The target is a MULE transposase domain-containing protein from Strongyloidea, possibly just one domain of it.

Target sequence: MRVEANEASDGIQFYKPAQDSSGDGFTLVIINPTQKEWLRRYGRRALCMDDTFNLTSYSLRLATIVVADEWDRALPAAYLLSYRMTEVEIGILFEQVKKNLPSFHTDYIMTDDTNTFWNGFGRVFPTSWTKKLLCLWHAQRAMKQKASSKLNNVRV

Starting binder, a 68-residue minibinder: MSLEELSNKMNDLAQAVFDKGDDKALEELKKALEQYKEEYGDVTYDRDGTSLYIIAKALLRVVEKEKQ

In silico complex, binder last:
Amino acid sequence: MRVEANEASDGIQFYKPAQDSSGDGFTLVIINPTQKEWLRRYGRRALCMDDTFNLTSYSLRLATIVVADEWDRALPAAYLLSYRMTEVEIGILFEQVKKNLPSFHTDYIMTDDTNTFWNGFGRVFPTSWTKKLLCLWHAQRAMKQKASSKLNNVRV
Amino acid sequence: MSLEELSNKMNDLAQAVFDKGDDKALEELKKALEQYKEEYGDVTYDRDGTSLYIIAKALLRVVEKEKQ
């Protein structure tokens, strides 16, 4: 592994390069000081887990921990970039949350209908009585994608 | 340059650097990240732009370390 603690100002909490030409093993966790403060302040109520495949132009998969502030604004409080997105990689993400906030707790994990995020959370917080709920933020993302398609309707 | 335009530029440059190894795009990415920070700061009202900035900054750091 390369560097974990010395990259805190750029937000890199964990970096492992790809282990072979397939890209397998590449893992990058990003939590900058602002994101850490958002987790501290807003993470106790709920975390929404988002697997936003199309947010970036990269070939990597992206998982985001999202928290809501007092005005219900969605704040991206942590990122995981990886070629594979399994409970192992999600576990690495939550290990960095626990490392940064040793007493961290949340009441809810809000996900879509997959178990990957829930199982990864459970690897790091096995005795938590956190509840799993369905996340509603996917509808908002779909509306954003439709807005971009409107720019292509200039024929008349 | 608007927030959305600069965010899209950063994302495209990061892809060129990370996926394609484009050294010219590396210098352009540094400039775009500096411009974004100067004009908008580290956090904006646009969640997607904030995410693109943070991710591109970290990927640039990773690419630079791998080239040393």
């Amino acid at each position: 592994m390369r560097v974990e603690a010395n990259e805190a100002s750029d937000g890199i909490q964990f970096y492992k390069p790809a282990q072979d030409s397939s890209g397998d093993g590449f893992t990058l966790v990003i939590i900058n000081p602002t994101q850490k403060e958002w987790l501290r302040r807003y993470g106790r109520r709920a975390l929404c887990m988002d697997d936003t495949f199309n947010l970036t132009s990269y070939s990597l998969r992206l998982a985001t921990i999202v928290v809501a502030d007092e005005w219900d604004r969605a704040l991206p409080a942590a990122y995981l970039l990886s070629y594979r997105m399994t409970e192992v990689e999600i576990g690495i993400l939550f290990e960095q949350v626990k490392k940064n906030l040793p007493s961290f707790h949340t009441d809810y994990i809000m996900t879509d209908d997959t178990n990957t995020f829930w199982n990864g959370f459970g690897r790091v917080f096995p005795t938590s009585w956190t509840k799993k709920l369905l996340c509603l933020w996917h509808a908002q993302r779909a509306m954003k994608q439709k807005a971009s398609s409107k720019l292509n309707n200039v024929r008349v | 340059m608007s927030l959305e335009e600069l965010s899209n530029k950063m994302n495209d440059l990061a892809q060129a650097v990370f996926d394609k190894g484009d050294d010219k795009a590396l210098e352009e990415l540094k400039k775009a990240l500096e411009q974004y920070k100067e004009e908008y700061g580290d956090v904006t009202y646009d969640r997607d732009g904030t995410s693109l900035y943070i991710i591109a900054k970290a990927l640039l750091r990773v690419v630079e370390k791998e080239k040393q």

All structures and outcomes here are computed rather than measured, and each effect comes from comparing predicted interfaces.

The first step changes D to P at position 12, in the binder's first helix. The thing to know about this change is that it is predicted to weaken the interaction. Neither residue makes steady contact with the target, but the pose shifts and binder D19 gains a hydrogen bond to the target's S57. Proline lacks the backbone NH a helix needs, so the cost probably comes from disturbing the helix.

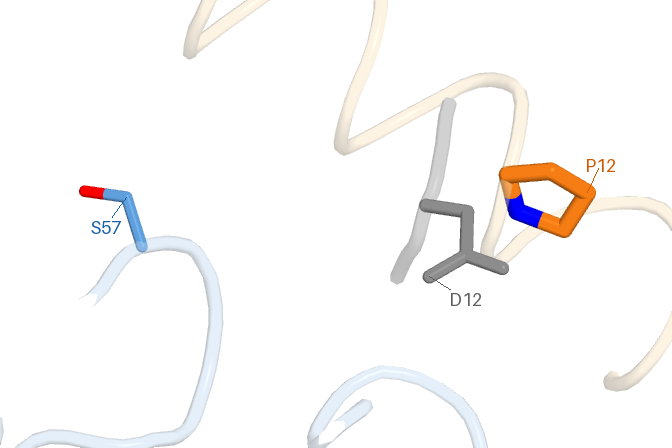
D to P at position 12 near the target's S57, with the old side chain gray, the new one orange and target residues blue. These views use one predicted model apiece and draw its polar contacts as dashes; only those that persist from model to model count as bonds in the text.

Next come N to L at position 11 and I to L at position 55. In complex with the target, this variant has much lower predicted affinity. In the starting design, N11 hydrogen-bonds to the target's S57, while I55, in the third helix, packs against the target's Y58, L62, Y79 and L81. The variant cannot be placed reliably, so there are no new contacts to read. Either the lost polar group or the reshaped hydrophobic side chain could be responsible.

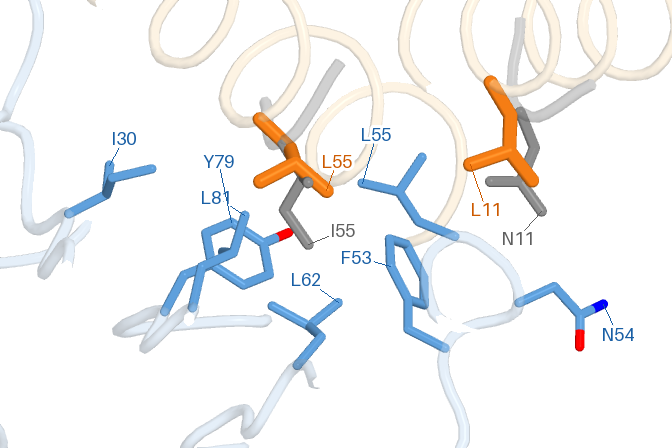
N to L at position 11 and I to L at position 55, with target residues including L55, L62, Y79 and L81.

Applied to the starting binder, S to L at position 51 is predicted to be highly detrimental. This third-helix serine both packs on the target's Y79 and hydrogen-bonds to it. Leucine keeps the packing and reaches the target's L55, but cannot make the bond. The pose shifts and binder I55 loses its own contact with that tyrosine, suggesting that the site suits something small and polar.

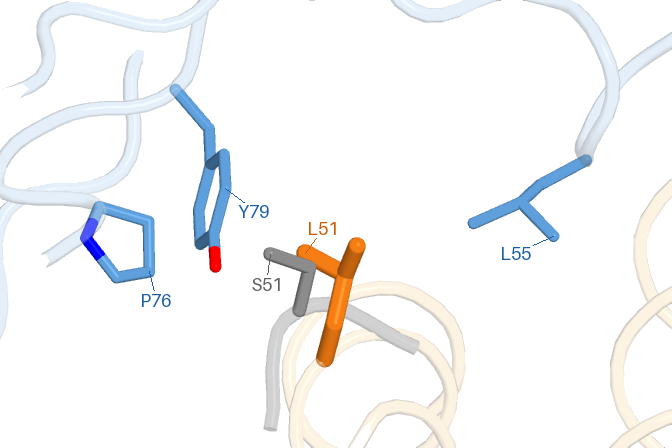
S to L at position 51, with the target's L55, P76 and Y79.

Changing I to V at position 54 weakens the modelled interaction. Isoleucine rests on the target's Y79, whereas valine, one carbon shorter, only grazes it and the target's I30 and N32. As the pose moves, binder S51 stops packing on Y79 and binder V62 leaves the target's L28. A few contacts form elsewhere, but isoleucine's extra reach seems to matter more.

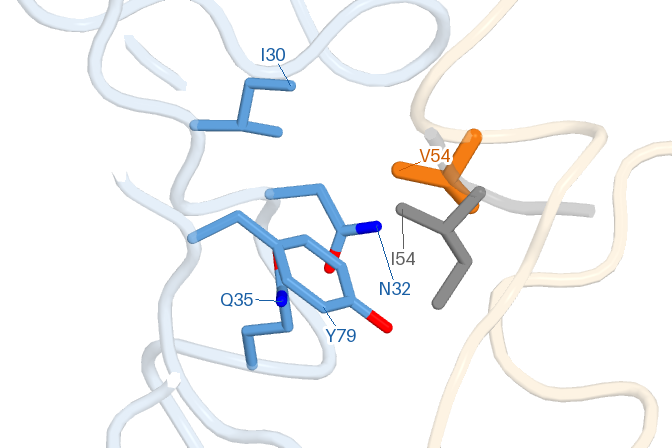
I to V at position 54, with the target's I30, N32, Q35 and Y79.

The variant with E to V at position 66 is expected to bind much less tightly. The glutamate, near the end of the third helix, hydrogen-bonds to the target's Y15; valine scarcely reaches that ring, and the pose shifts. The lost bond may contribute, as may putting a hydrophobic, β-branched residue with modest helix propensity at the edge of the interface.

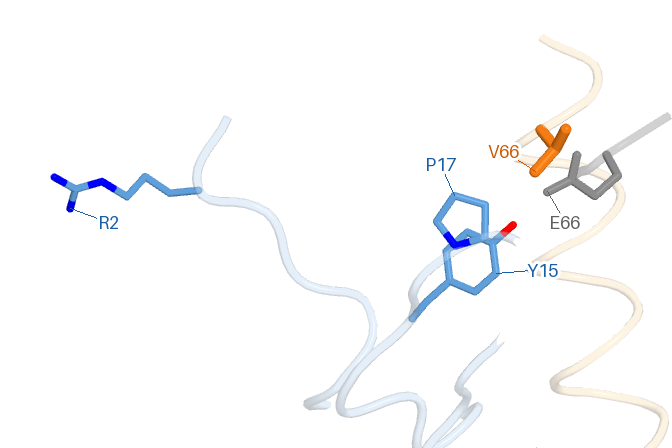
E to V at position 66, with the target's R2, Y15 and P17.

In the next step, S to V at position 51 is predicted to be detrimental, though less so than leucine. Valine still packs on the target's Y79, but the hydrogen bond goes and the pose shifts. Even a fairly compact hydrophobic group is apparently a poor substitute for the hydroxyl.

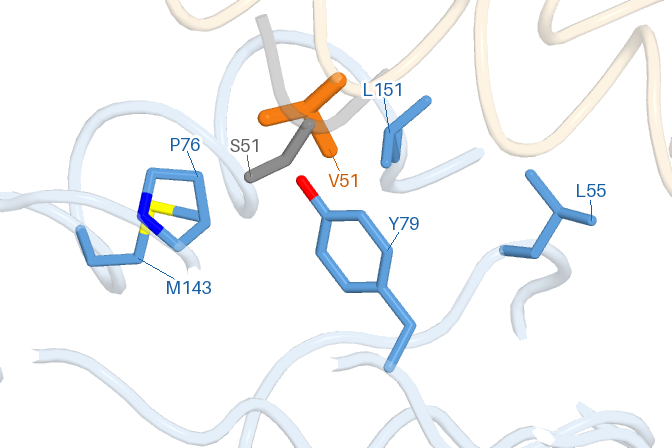
S to V at position 51, with target residues including L55, P76 and Y79.

The thing to know about A to S at position 14 is that it leaves the predicted interaction about the same. Alanine, in the first helix, packs against the target's Y58, while serine only brushes the target's T56. In the shifted pose, binder L52 gains the target's L55 and binder V62 loses the target's L28, which may roughly balance. The alanine stays.

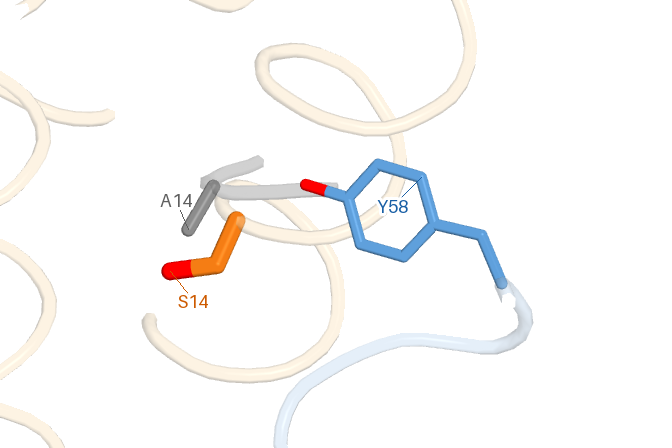
A to S at position 14, with the target's Y58.

For the complex, K to R at position 57 is computed to be affinity-neutral. The third-helix lysine just grazes the target's S9, and arginine lies loosely along the target's E7, A8, S9 and D10. Despite the nearby acids, no salt bridge forms, and the pose shifts with little to show for it. The lysine stays.

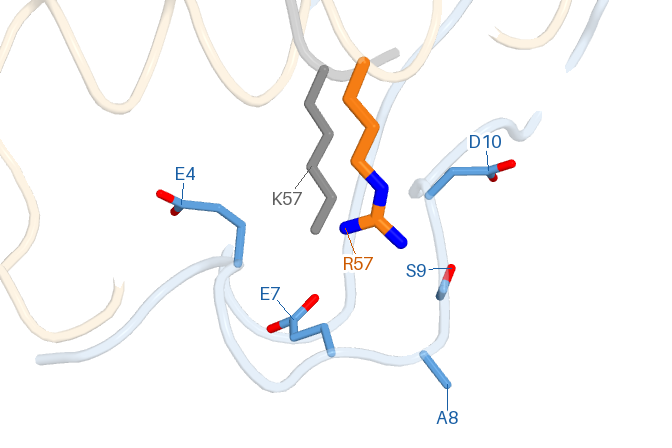
K to R at position 57, with the target's E4, E7, A8, S9 and D10.

Applied together, K to Y at position 57 and L to I at position 59 are predicted to hurt binding. The tyrosine makes only glancing contact with the target's D10, and isoleucine packs on the target's Y58 as leucine does. The pose shifts, and binder R61 comes off the target's I12. Removing a positive charge near acidic residues could matter, as could adding a β-branch in the helix, but the two are not separated.

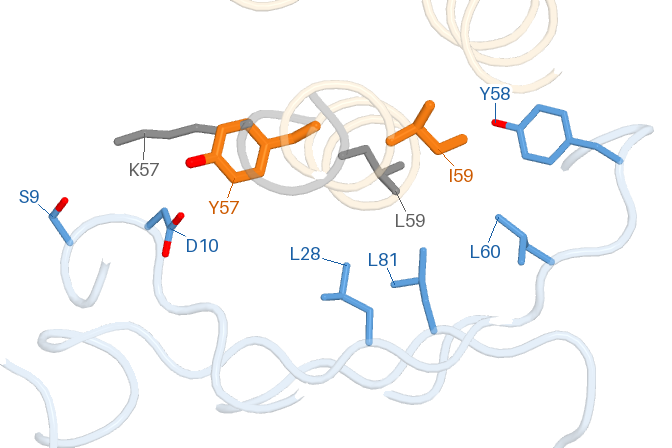
K to Y at position 57 and L to I at position 59, with target residues including S9, D10 and Y58.

Changing A to M at position 58 greatly weakens the modelled interaction. This third-helix alanine sits against the target's I12 and I30. Methionine keeps both and adds the target's D10, but binder R61 loses its packing on I12. The likely reading is that a methyl group already fills the space, and a longer side chain crowds its neighbours.

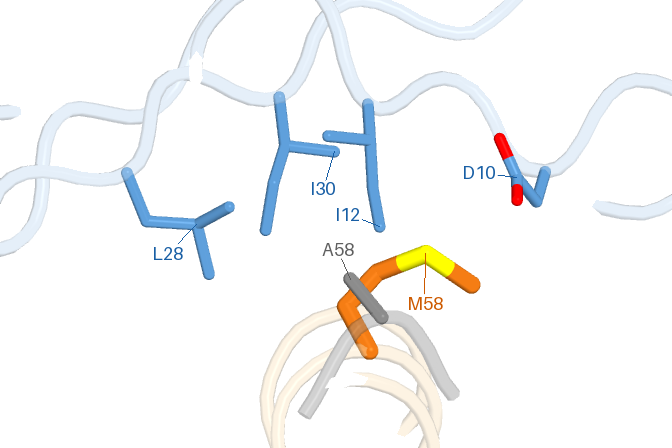
A to M at position 58, with the target's D10, I12, L28 and I30.

The variant with R to Y at position 47, at the start of the third helix, has higher predicted affinity. Arginine forms a salt bridge with the target's D50 and packs on its P76. Tyrosine holds D50 through a hydrogen bond and lies against the target's V66, A74, L75, P76 and R141. The ring seems to suit this largely nonpolar strand surface while still giving the aspartate a partner. The pose also shifts, bringing binder D48 onto the target's F53 and R141, and binder L52 onto its L55. This becomes the running best.

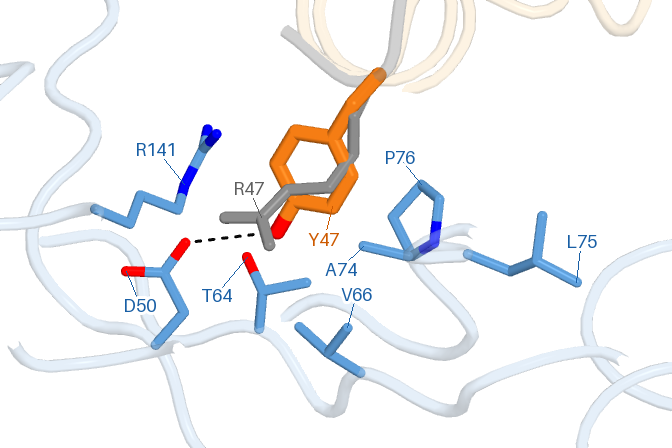
R to Y at position 47, with target residues including D50, V66, A74, L75, P76 and R141.

Applied to that design, S to I at position 51 is predicted to be strongly detrimental. Isoleucine packs against the target's F53, P76 and Y79, a broader footprint than serine's, but gives up the hydrogen bond to Y79. Leucine, valine and isoleucine all lose that bond and all fare worse, so the hydroxyl probably matters, with added bulk perhaps compounding the loss.

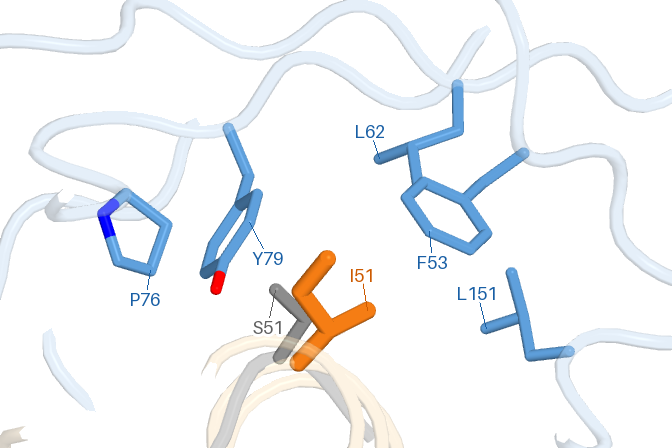
S to I at position 51, with target residues including F53, P76 and Y79.

The thing to know about V to H at position 62 is that it sharply weakens the predicted interaction. Valine, in the third helix, packs against the target's Y15 and L28. Histidine stays on Y15 and even hydrogen-bonds to it, but loses L28. A compact hydrophobic side chain appears to fit these two strand residues better than a polar ring does.

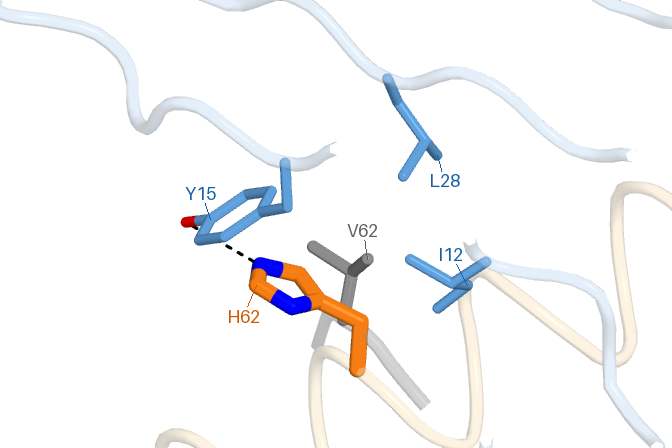
V to H at position 62, with the target's I12, Y15 and L28.

The next variant combines L to D at position 52 with E to R at position 66, and is computed to be affinity-enhancing. The contacts do not explain why. Leucine's packing on the target's L55 is lost, with aspartate finding no steady partner, and arginine only skims the target's Y15 where glutamate makes a hydrogen bond. Binder R61 regains the target's I12, while binder D48 loses the target's F53 and R141. Neither change can be credited alone, and both pass into the running best.

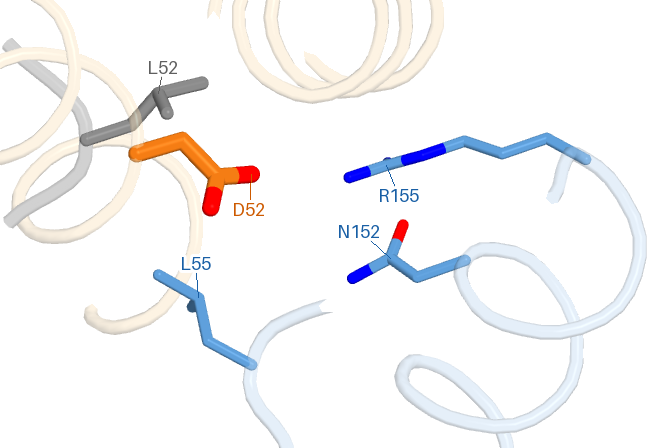
L to D at position 52, with the target's L55, N152 and R155.

Applied to the running best, R to Q at position 66 is predicted to be neutral. Glutamine restores the hydrogen bond to the target's Y15, and binder D48 gains a salt bridge to the target's K146. That bond to Y15 therefore looks dispensable, and valine's earlier cost may owe more to its shape or hydrophobicity. The arginine stays.

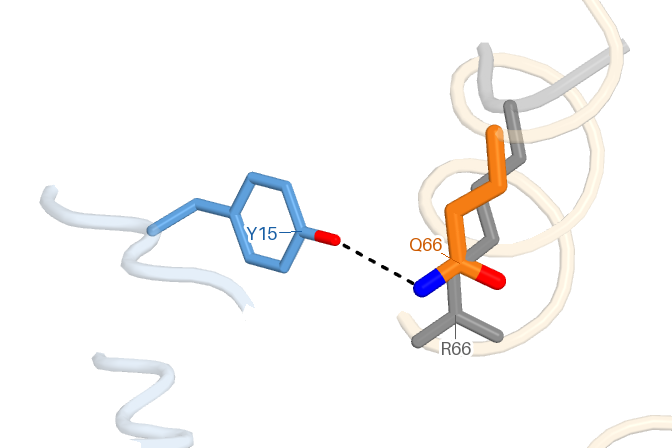
R to Q at position 66, with the target's Y15.

Changing T to Q at position 50 strengthens the modelled interaction. Threonine, early in the third helix, packs on the target's P76. Glutamine keeps that contact and extends to W38 on a target helix. Its length presumably lets it lie against the indole, and it is also a better helix former. This becomes the running best.

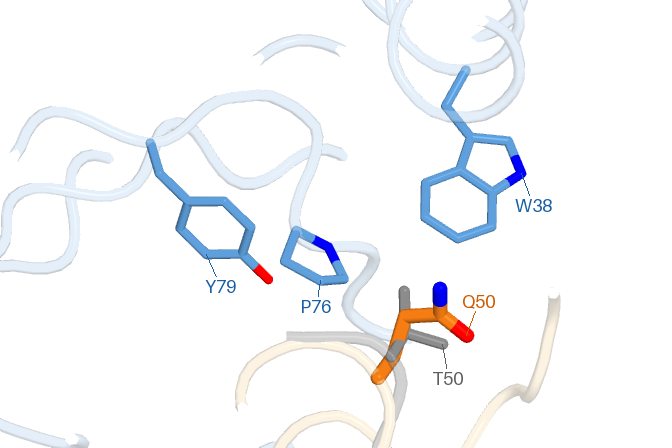
T to Q at position 50, with the target's W38, P76 and Y79.

The variant with Y to D at position 47 and D to V at position 48 has far lower predicted affinity. In the running best, Y47 hydrogen-bonds to the target's D50 and packs on its V66, A74, P76 and K146, while D48 only brushes the target's N54 and K146. Neither replacement makes steady contact. The pose shifts, binder Q50 loses the target's W38 and P76, and binder V43 also leaves W38. Replacing the ring with a short acid near the target's D50 is a plausible cause, though the valine may contribute.

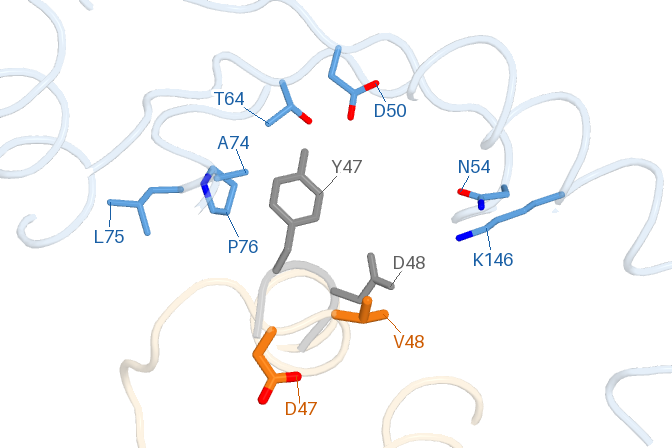
Y to D at position 47 and D to V at position 48, with target residues including D50, A74, P76 and K146.

The best design overall carries R to Y at position 47, T to Q at position 50, L to D at position 52 and E to R at position 66. It is predicted to bind far better than the start, with a confidently modelled interface.

Final sequence: MSLEELSNKMNDLAQAVFDKGDDKALEELKKALEQYKEEYGDVTYDYDGQSDYIIAKALLRVVEKRKQ

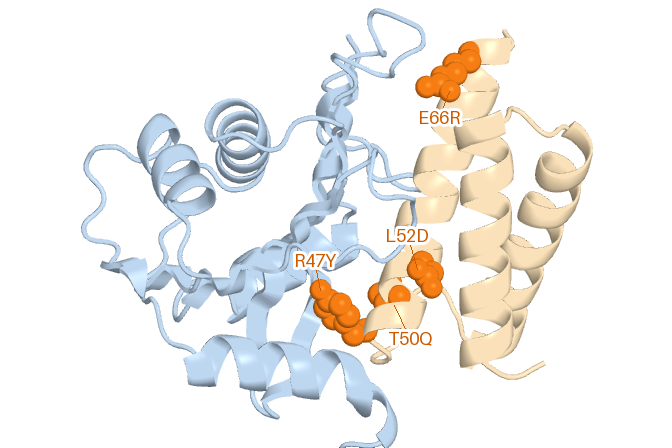
The whole final complex, with the target pale blue, the binder pale orange and side chains that differ from the start as orange spheres.

What the predictions favor against this target is a helix laid along its strand residues, with side chains closely matched in size. At one end, binder position 47 wants an aromatic ring that covers the target's V66, A74 and P76 and hydrogen-bonds to its D50, and position 50 does well with glutamine reaching the target's W38. Around the target's Y79, the binder needs a small hydroxyl at 51 and isoleucine's reach at 54, alongside I55, which also meets the target's L55, L62 and L81. Further along, position 58 should stay small against the target's I12 and I30, and 62 compact and hydrophobic against its Y15 and L28. Position 66 accepts long polar side chains.

Other contacts are present but not tested individually: binder R61 forms a salt bridge with the target's D10, V43 and Y45 extend the interface near the target's W38 and L75, and N11, Q15, F18 and L59 engage the target's loops.

The predictions argue against proline within the first helix, hydrophobic replacements at 51, shortening 54, bulk at 58, histidine at 62 and valine at 66. An added contact or hydrogen bond is no guarantee of better predicted binding, especially when it displaces a close existing fit.